User: A phenylalanine sits in a loop of my target, a STAS/SEC14 domain-containing protein from a Betaproteobacteria bacterium, and my nanobody is modelled against it.

Target: MRYKFTMIHDCLRAELVGRESVDETQEFIRAVAAQAQKTRCPRILVWVRRSRPIFKVEQYRISEYFKQLAANREVRVALLADSEEVRAAHEYIEVLARQQGANVRAFREEPPALEWLKAPVLQSQEKR

Starting nanobody: EVQLVESGGGLVQAGGSLRLSCVASGIIVELYALAWYRQPPGNERDWVATIVEDYTFYADSVKGRFTVSRDNAKNTLYLQMNSLEPEDTATYYCWDNDYDIWGQGTLVTVSS

Predicted complex (target, then binder):
Amino acid sequence: MRYKFTMIHDCLRAELVGRESVDETQEFIRAVAAQAQKTRCPRILVWVRRSRPIFKVEQYRISEYFKQLAANREVRVALLADSEEVRAAHEYIEVLARQQGANVRAFREEPPALEWLKAPVLQSQEKR
Amino acid sequence: EVQLVESGGGLVQAGGSLRLSCVASGIIVELYALAWYRQPPGNERDWVATIVEDYTFYADSVKGRFTVSRDNAKNTLYLQMNSLEPEDTATYYCWDNDYDIWGQGTLVTVSS
Repeated sequence: MRYKFTMIHDCLRAELVGRESVDETQEFIRAVAAQAQKTRCPRILVWVRRSRPIFKVEQYRISEYFKQLAANREVRVALLADSEEVRAAHEYIEVLARQQGANVRAFREEPPALEWLKAPVLQSQEKR
Repeated sequence: EVQLVESGGGLVQAGGSLRLSCVASGIIVELYALAWYRQPPGNERDWVATIVEDYTFYADSVKGRFTVSRDNAKNTLYLQMNSLEPEDTATYYCWDNDYDIWGQGTLVTVSS
């Protein structure tokens, strides 16, 4: 697993490559949270590449993270994938996040994701 | 020991229907994320569909034609394939996301 952070268009872009395990997932989530706190950036774009899909096993381990996100309505996380299966996993994560009031959304393409990340907070509440 | 055993493959004409079964042992299908993959002759293994809890997800190429489901009493995952096309010809595999376990596969051949 490799990951890196860059700032683009006032968004924190986190590129993740080759994530396979639960431990790698928890490491990456902690790294994103730490980087977002360091940069004070509430607009997070996560680009997941060559990685295993996350379905049911991860939902209990990340539910506390969704609660933290719901407590800060300005924070938004956009998810991009390089495969149909991982995109389906992101759509599932979006459903679970919405159930807990967290601003996490799945996208097919980067431009719509950046548009949503930069939109006024009221528009983010209307997504679903 | 976790095992997944696929069945129901065979020869079918284009436009036809077929239902695949995946019998699981060592896991409870209701509690796990399960998927169907397919490997066309001479090609890579492609994702087809996933079921987790009451949510289902499909590859764009099969959406509207294929339905994934499960029977918890029989501990079995199903793939209902309708409006079959020659491009659906492949070995179909059942997969468990949580344990990363594959079945042995079942061959589906769709003739024109």

Where does the nanobody sit?

Reply: It covers that residue, the target's Phe55, and a neighbouring helical stretch from Glu84 to Gln99. All structures and outcomes here are computed, not measured. Numbering runs sequentially along each chain, without an antibody scheme. Replacements are in the nanobody, and the residues they contact are the target's. Each variant is compared with the working design, the best so far.

User: What about Thr50Pro + Val52Ile + Asp98Asn?

Reply: In CDR2, Thr50 and Val52 pack on Phe55, and Val52 also on Tyr92. Asp98 in CDR3 grazes Arg52. Predicted affinity falls sharply, and no reliable pose emerges. Proline may disrupt the strand, though its effect isn't isolated.

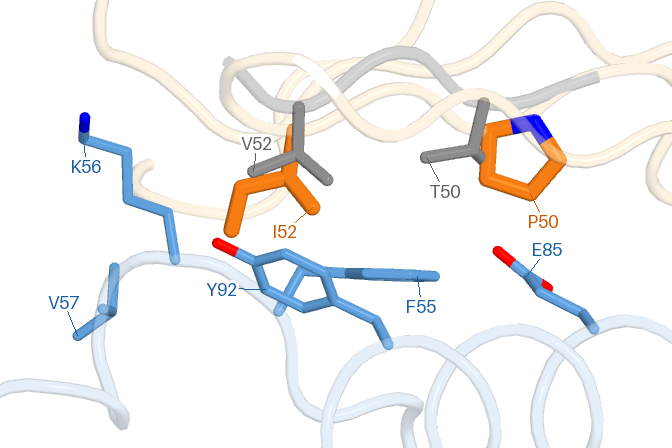
Val52Ile and Thr50Pro, overlaid on the earlier pose near Phe55 and Tyr92, with old side chains gray, new ones orange and target residues blue. Here and below, any dashes link polar atoms that lie close in one sampled model; the text follows the consensus of the predictions, so the two can differ.

User: And Tyr55Arg + Phe57Tyr + Asp98Leu?

Reply: In CDR2, Tyr55 lies against Tyr92 and Val95 and hydrogen-bonds to Gln99, while Phe57 contacts Phe55, Ala88, Glu91 and Tyr92. The variant ranks worse. It adopts another pose, where Arg55 pairs with Glu91 but approaches the like-charged Arg128. Both CDR2 positions lose Tyr92, a likely cost.

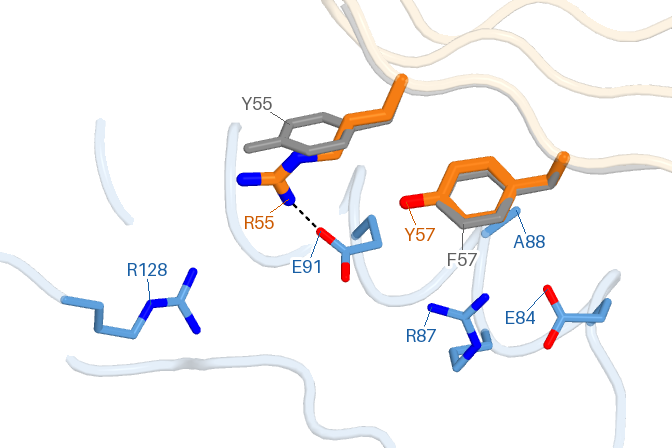
Phe57Tyr and Tyr55Arg near Glu91 and Arg128, with the old binder overlaid on the new pose.

User: How does Leu31Tyr + Tyr55Ser + Phe57Trp fare?

Reply: This alters the same aromatic pair, plus CDR1's Leu31, which brushes Lys56. It is a far poorer predicted binder, with no dependable pose. Serine may cover too little of the helix, or tryptophan may crowd it.

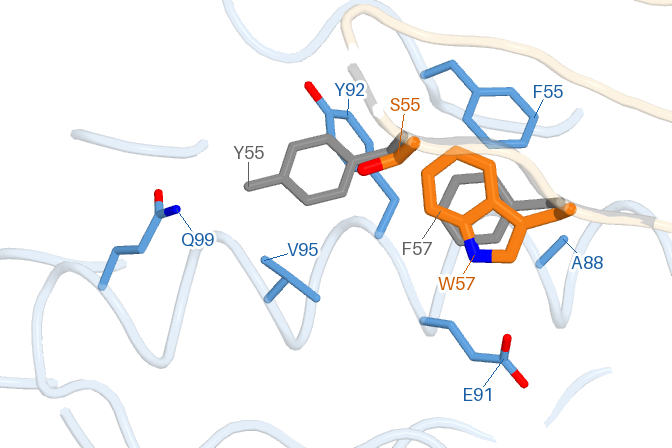
Phe57Trp and Tyr55Ser near Glu91, Tyr92 and Val95.

User: What does Asp98Ser do alone?

Reply: It replaces the aspartate that grazes Arg52, and predicted affinity is essentially unchanged. Serine only skims Lys56 and Gln59. The nanobody's Ala33 gains Lys56 while its Phe57 loses Phe55, perhaps an even trade.

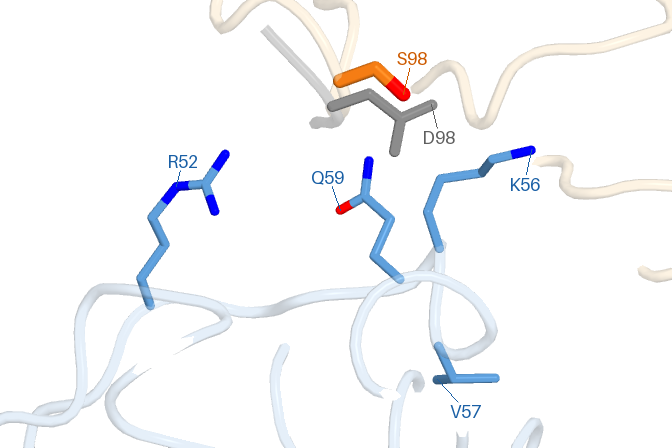
Asp98Ser near Arg52, Lys56 and Gln59.

User: And Asp98Asn?

Reply: This keeps the shape beside Arg52 but removes the charge. It ranks about the same. Asparagine hardly reaches Gln59, and the charge seems dispensable in this design.

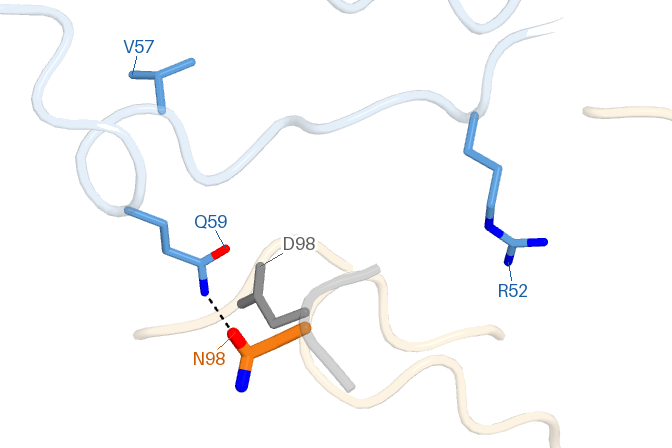
Asp98Asn near Arg52 and Gln59.

User: What about Leu31Val + Tyr32Ile + Asp98Leu?

Reply: Tyr32, like Leu31, lightly touches Lys56, and Asp98 is still near Arg52. The variant underperforms in silico. Both CDR1 positions lose contact, and the nanobody's Asn97 loses its backbone hydrogen bond to Arg52. Greasy side chains may suit this polar edge poorly.

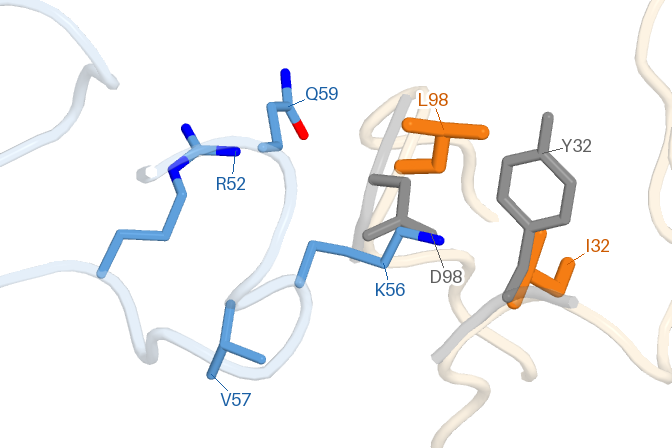
Asp98Leu and Tyr32Ile near Arg52, Lys56 and Gln59.

User: And Tyr32Asp + Thr50Asn + Asp98Asn?

Reply: The old residues meet Lys56, Phe55 and Arg52, respectively. Predicted affinity falls. Asp32 forms a salt bridge with Lys56, but Ala33 loses Phe55. Since Asp98Asn alone is neutral, suspicion rests on the other two, perhaps the polar Asn50 against the ring.

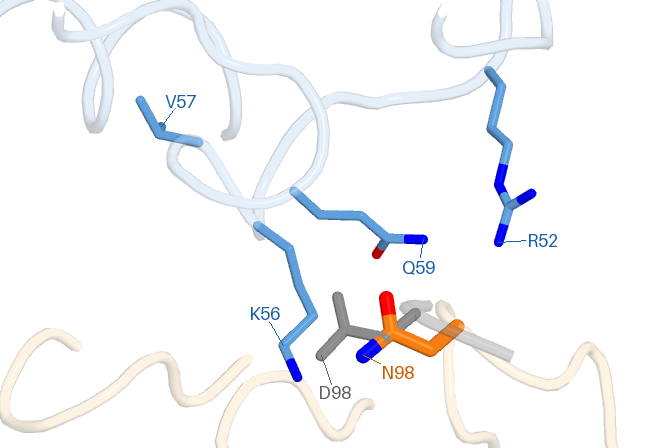
Asp98Asn near Arg52, Lys56 and Gln59.

User: How about Asp98Trp?

Reply: A large ring replaces the light contact with Arg52, and the variant ranks worse. Tryptophan does lie against Lys56 and Gln59, so the contacts don't explain the decline.

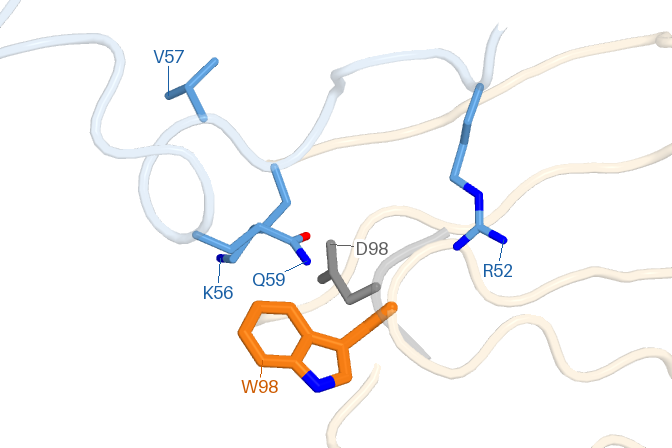
Asp98Trp near Lys56 and Gln59.

User: What happens with Leu31Asn + Tyr32Asp + Glu53Leu?

Reply: The first two skim Lys56, and CDR2's Glu53 skims Tyr92. This is a poorer predicted binder. Leu53 stays marginal, and although Asp98 gains a salt bridge to Lys56, both CDR1 positions lose touch, which may be the cost.

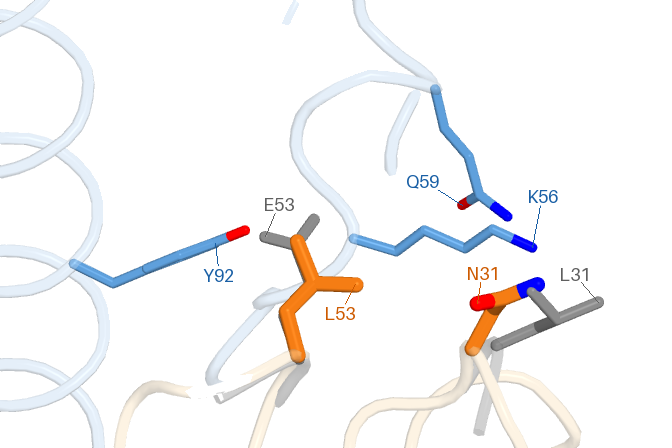
Glu53Leu and Leu31Asn near Lys56 and Tyr92.

User: And Thr50Val?

Reply: Thr50 rests on Phe55. The variant outperforms in silico and becomes the working design. Valine keeps that contact, and the nanobody's Trp95 reaches Phe55 as Phe57 leaves it. Swapping a hydroxyl for a methyl preserves the shape and probably gives the ring a more suitable nonpolar neighbour.

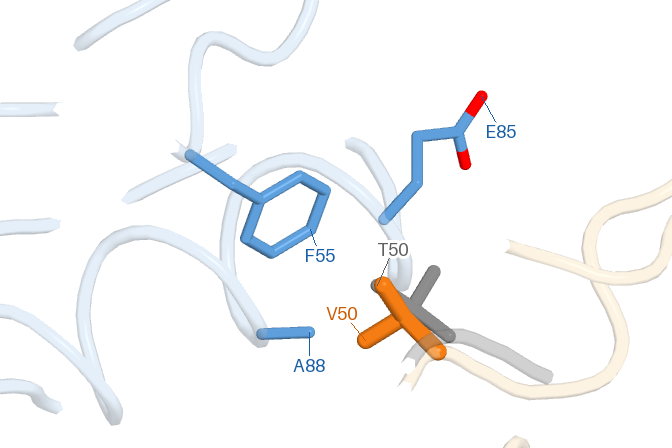
Thr50Val near Phe55, Glu85 and Ala88.

User: From there, what about Tyr32Gly + Val52Thr + Phe57Ser?

Reply: Tyr32 now contacts Phe55, Lys56 and Tyr92, hydrogen-bonding to the last. Val52 meets Phe55 and Tyr92, and Phe57 covers Ala88, Glu91 and Tyr92. Predicted affinity drops steeply. Thr52 holds its contacts, but Gly32 has none and Ser57 scarcely reaches the helix. Bonds to Gln99 and Arg87 also disappear. Removing two rings probably strips away too much packing.

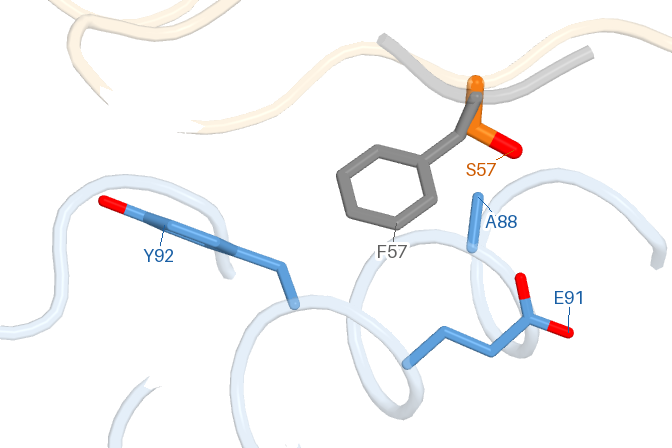
Phe57Ser near Ala88, Glu91 and Tyr92.

User: And Tyr32Trp + Tyr55Leu + Phe57Ile?

Reply: All three original rings touch Tyr92, with Tyr55 also reaching Val95 and Gln99. The variant ranks far worse. Only Leu55 retains Tyr92, and it loses Val95 and Gln99, while Trp32 keeps just Lys56. The branched side chains likely cover the helix less well.

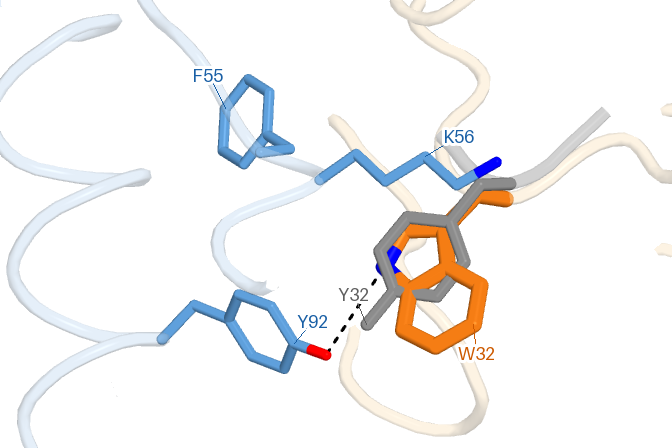
Tyr32Trp near Phe55, Lys56 and Tyr92.

User: What does Leu31Gly + Tyr32Glu + Leu34Ile do?

Reply: Of these CDR1 residues, only Tyr32 has steady contacts, with Phe55, Lys56 and Tyr92. The result is a better predicted binder and the new working design. Glu32 forms a salt bridge with Lys56, Gly31's backbone hydrogen-bonds to it, and Ile34 makes no contact. Engaging the lysine plausibly helps, but the credit can't be divided.

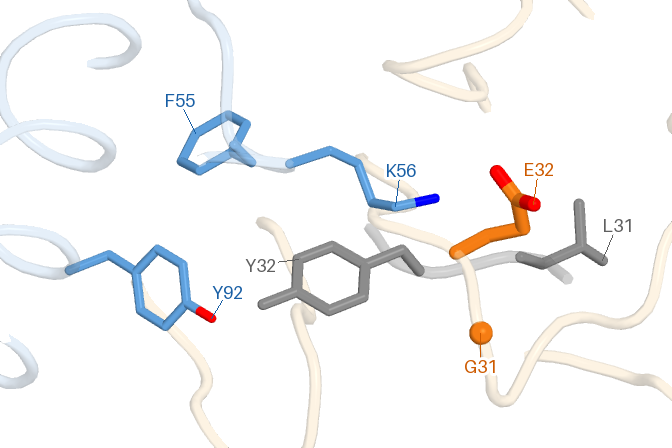
Tyr32Glu and Leu31Gly near Phe55, Lys56 and Tyr92.

User: How about Ala33Trp?

Reply: Ala33, in CDR1, sits against Phe55 and Lys56. Predicted affinity falls a long way. Tryptophan touches the same two residues, so the likely problem is bulk in a space suited to a methyl group.

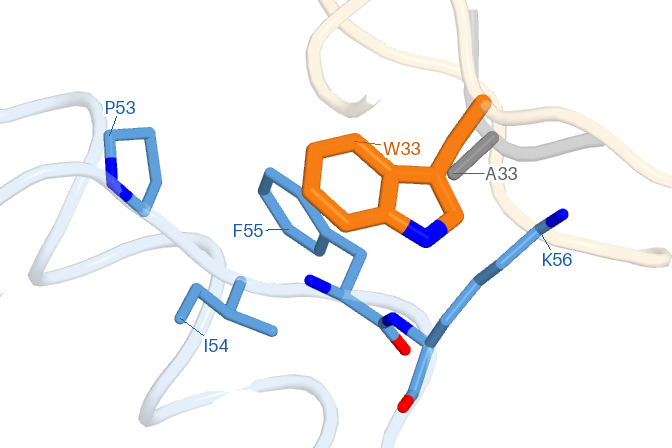
Ala33Trp near Phe55 and Lys56.

User: And Tyr55Trp + Ala59Gly + Asp98Glu?

Reply: Tyr55 retains its three helix partners, Ala59 grazes Glu84, and Asp98 now bonds with Lys56 and Gln59. The variant ranks level, so the working design stays. Trp55 keeps Tyr92 and Val95 without the Gln99 bond, and Glu98 preserves both polar contacts. A ring at 55 may matter more than its hydroxyl.

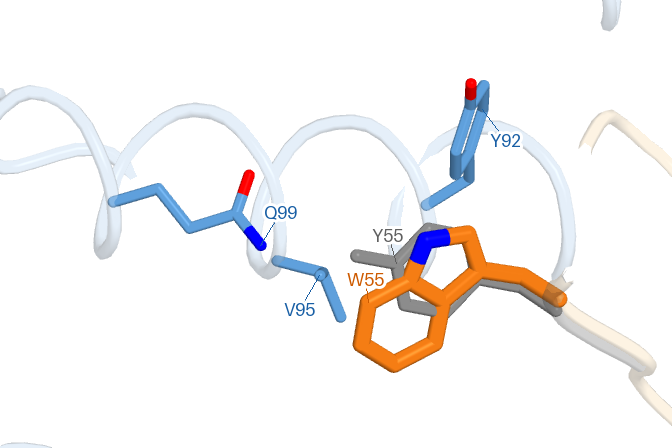
Tyr55Trp near Tyr92, Val95 and Gln99.

User: What about Val52Ile + Trp95Val + Tyr99Asn?

Reply: Val52 contacts Phe55 and Tyr92. In CDR3, Trp95 now touches Pro53, and Tyr99 has no steady partner. Predicted affinity rises, and all three are carried forward. Ile52 keeps only Tyr92, the other two make no steady contact, and Gly31 loses its bond. However, Asp98 now packs on Ile54 and hydrogen-bonds to the backbone of Phe55 and Lys56, so CDR3 may settle better against the loop.

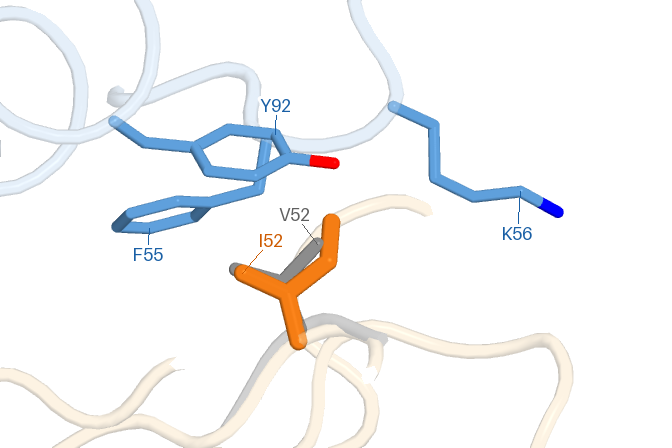
Val52Ile near Phe55, Lys56 and Tyr92.

User: And Val50Phe + Tyr55Leu + Asn97Trp?

Reply: Val50 and Asn97 both touch Phe55, Asn97 hydrogen-bonds to Pro53's backbone, and Tyr55 lies on the helix. The variant underperforms badly in silico. Phe50 adds Ala88 and Trp97 adds Glu85 and Arg52, but the side-chain bonds to Pro53 and Gln99 vanish. Two large rings may overcrowd Phe55.

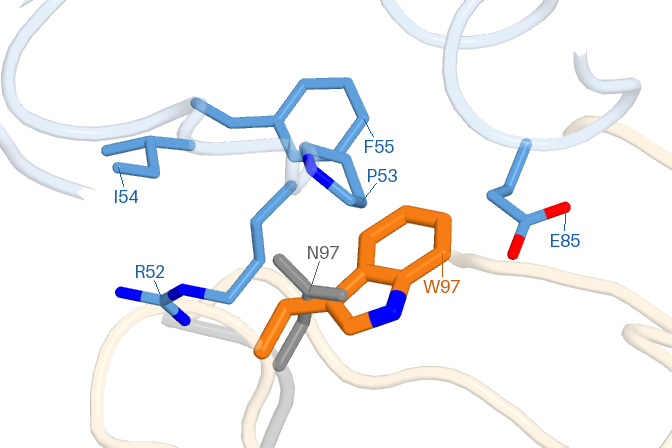
Asn97Trp near Pro53, Phe55 and Glu85.

User: Which design is best overall, and what does this target want?

Reply: The best carries Leu31Gly + Tyr32Glu + Leu34Ile + Thr50Val + Val52Ile + Trp95Val + Tyr99Asn. It is a far better predicted binder than the start, with a confidently modelled interface.

Final nanobody: EVQLVESGGGLVQAGGSLRLSCVASGIIVEGEAIAWYRQPPGNERDWVAVIIEDYTFYADSVKGRFTVSRDNAKNTLYLQMNSLEPEDTATYYCVDNDNDIWGQGTLVTVSS

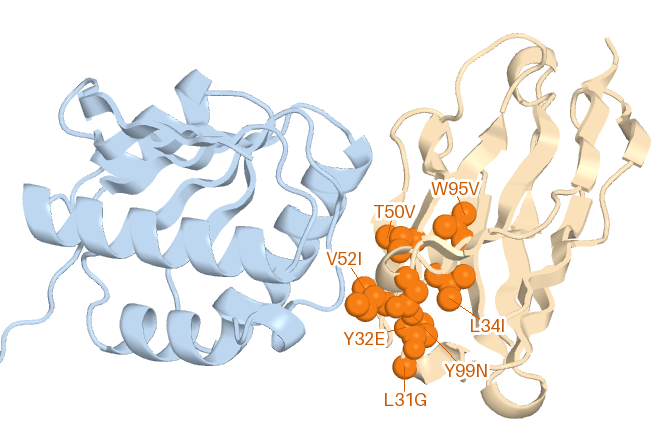
The final complex, with the target pale blue, the nanobody pale orange and replaced side chains as orange spheres.

The predictions favor compact nonpolar side chains around the target's Phe55, namely the nanobody's Ala33 and Val50. On the helix, they favor aromatics at nanobody positions 55 and 57, with Ile52 against Tyr92. Along the loop they favor polar partners: Glu32 for Lys56, and Asn97 and Asp98 for the target's backbone.

The framework's Trp47 packs on Glu84, Glu85 and Ala88, and its Asp60 pairs with Arg87 and Arg108, though neither is varied here.

The predictions argue against tryptophan at 33 or 98 and, less certainly because those replacements come in combination, against proline at 50, bulk at 50 or 97, and losing the rings at 55 and 57.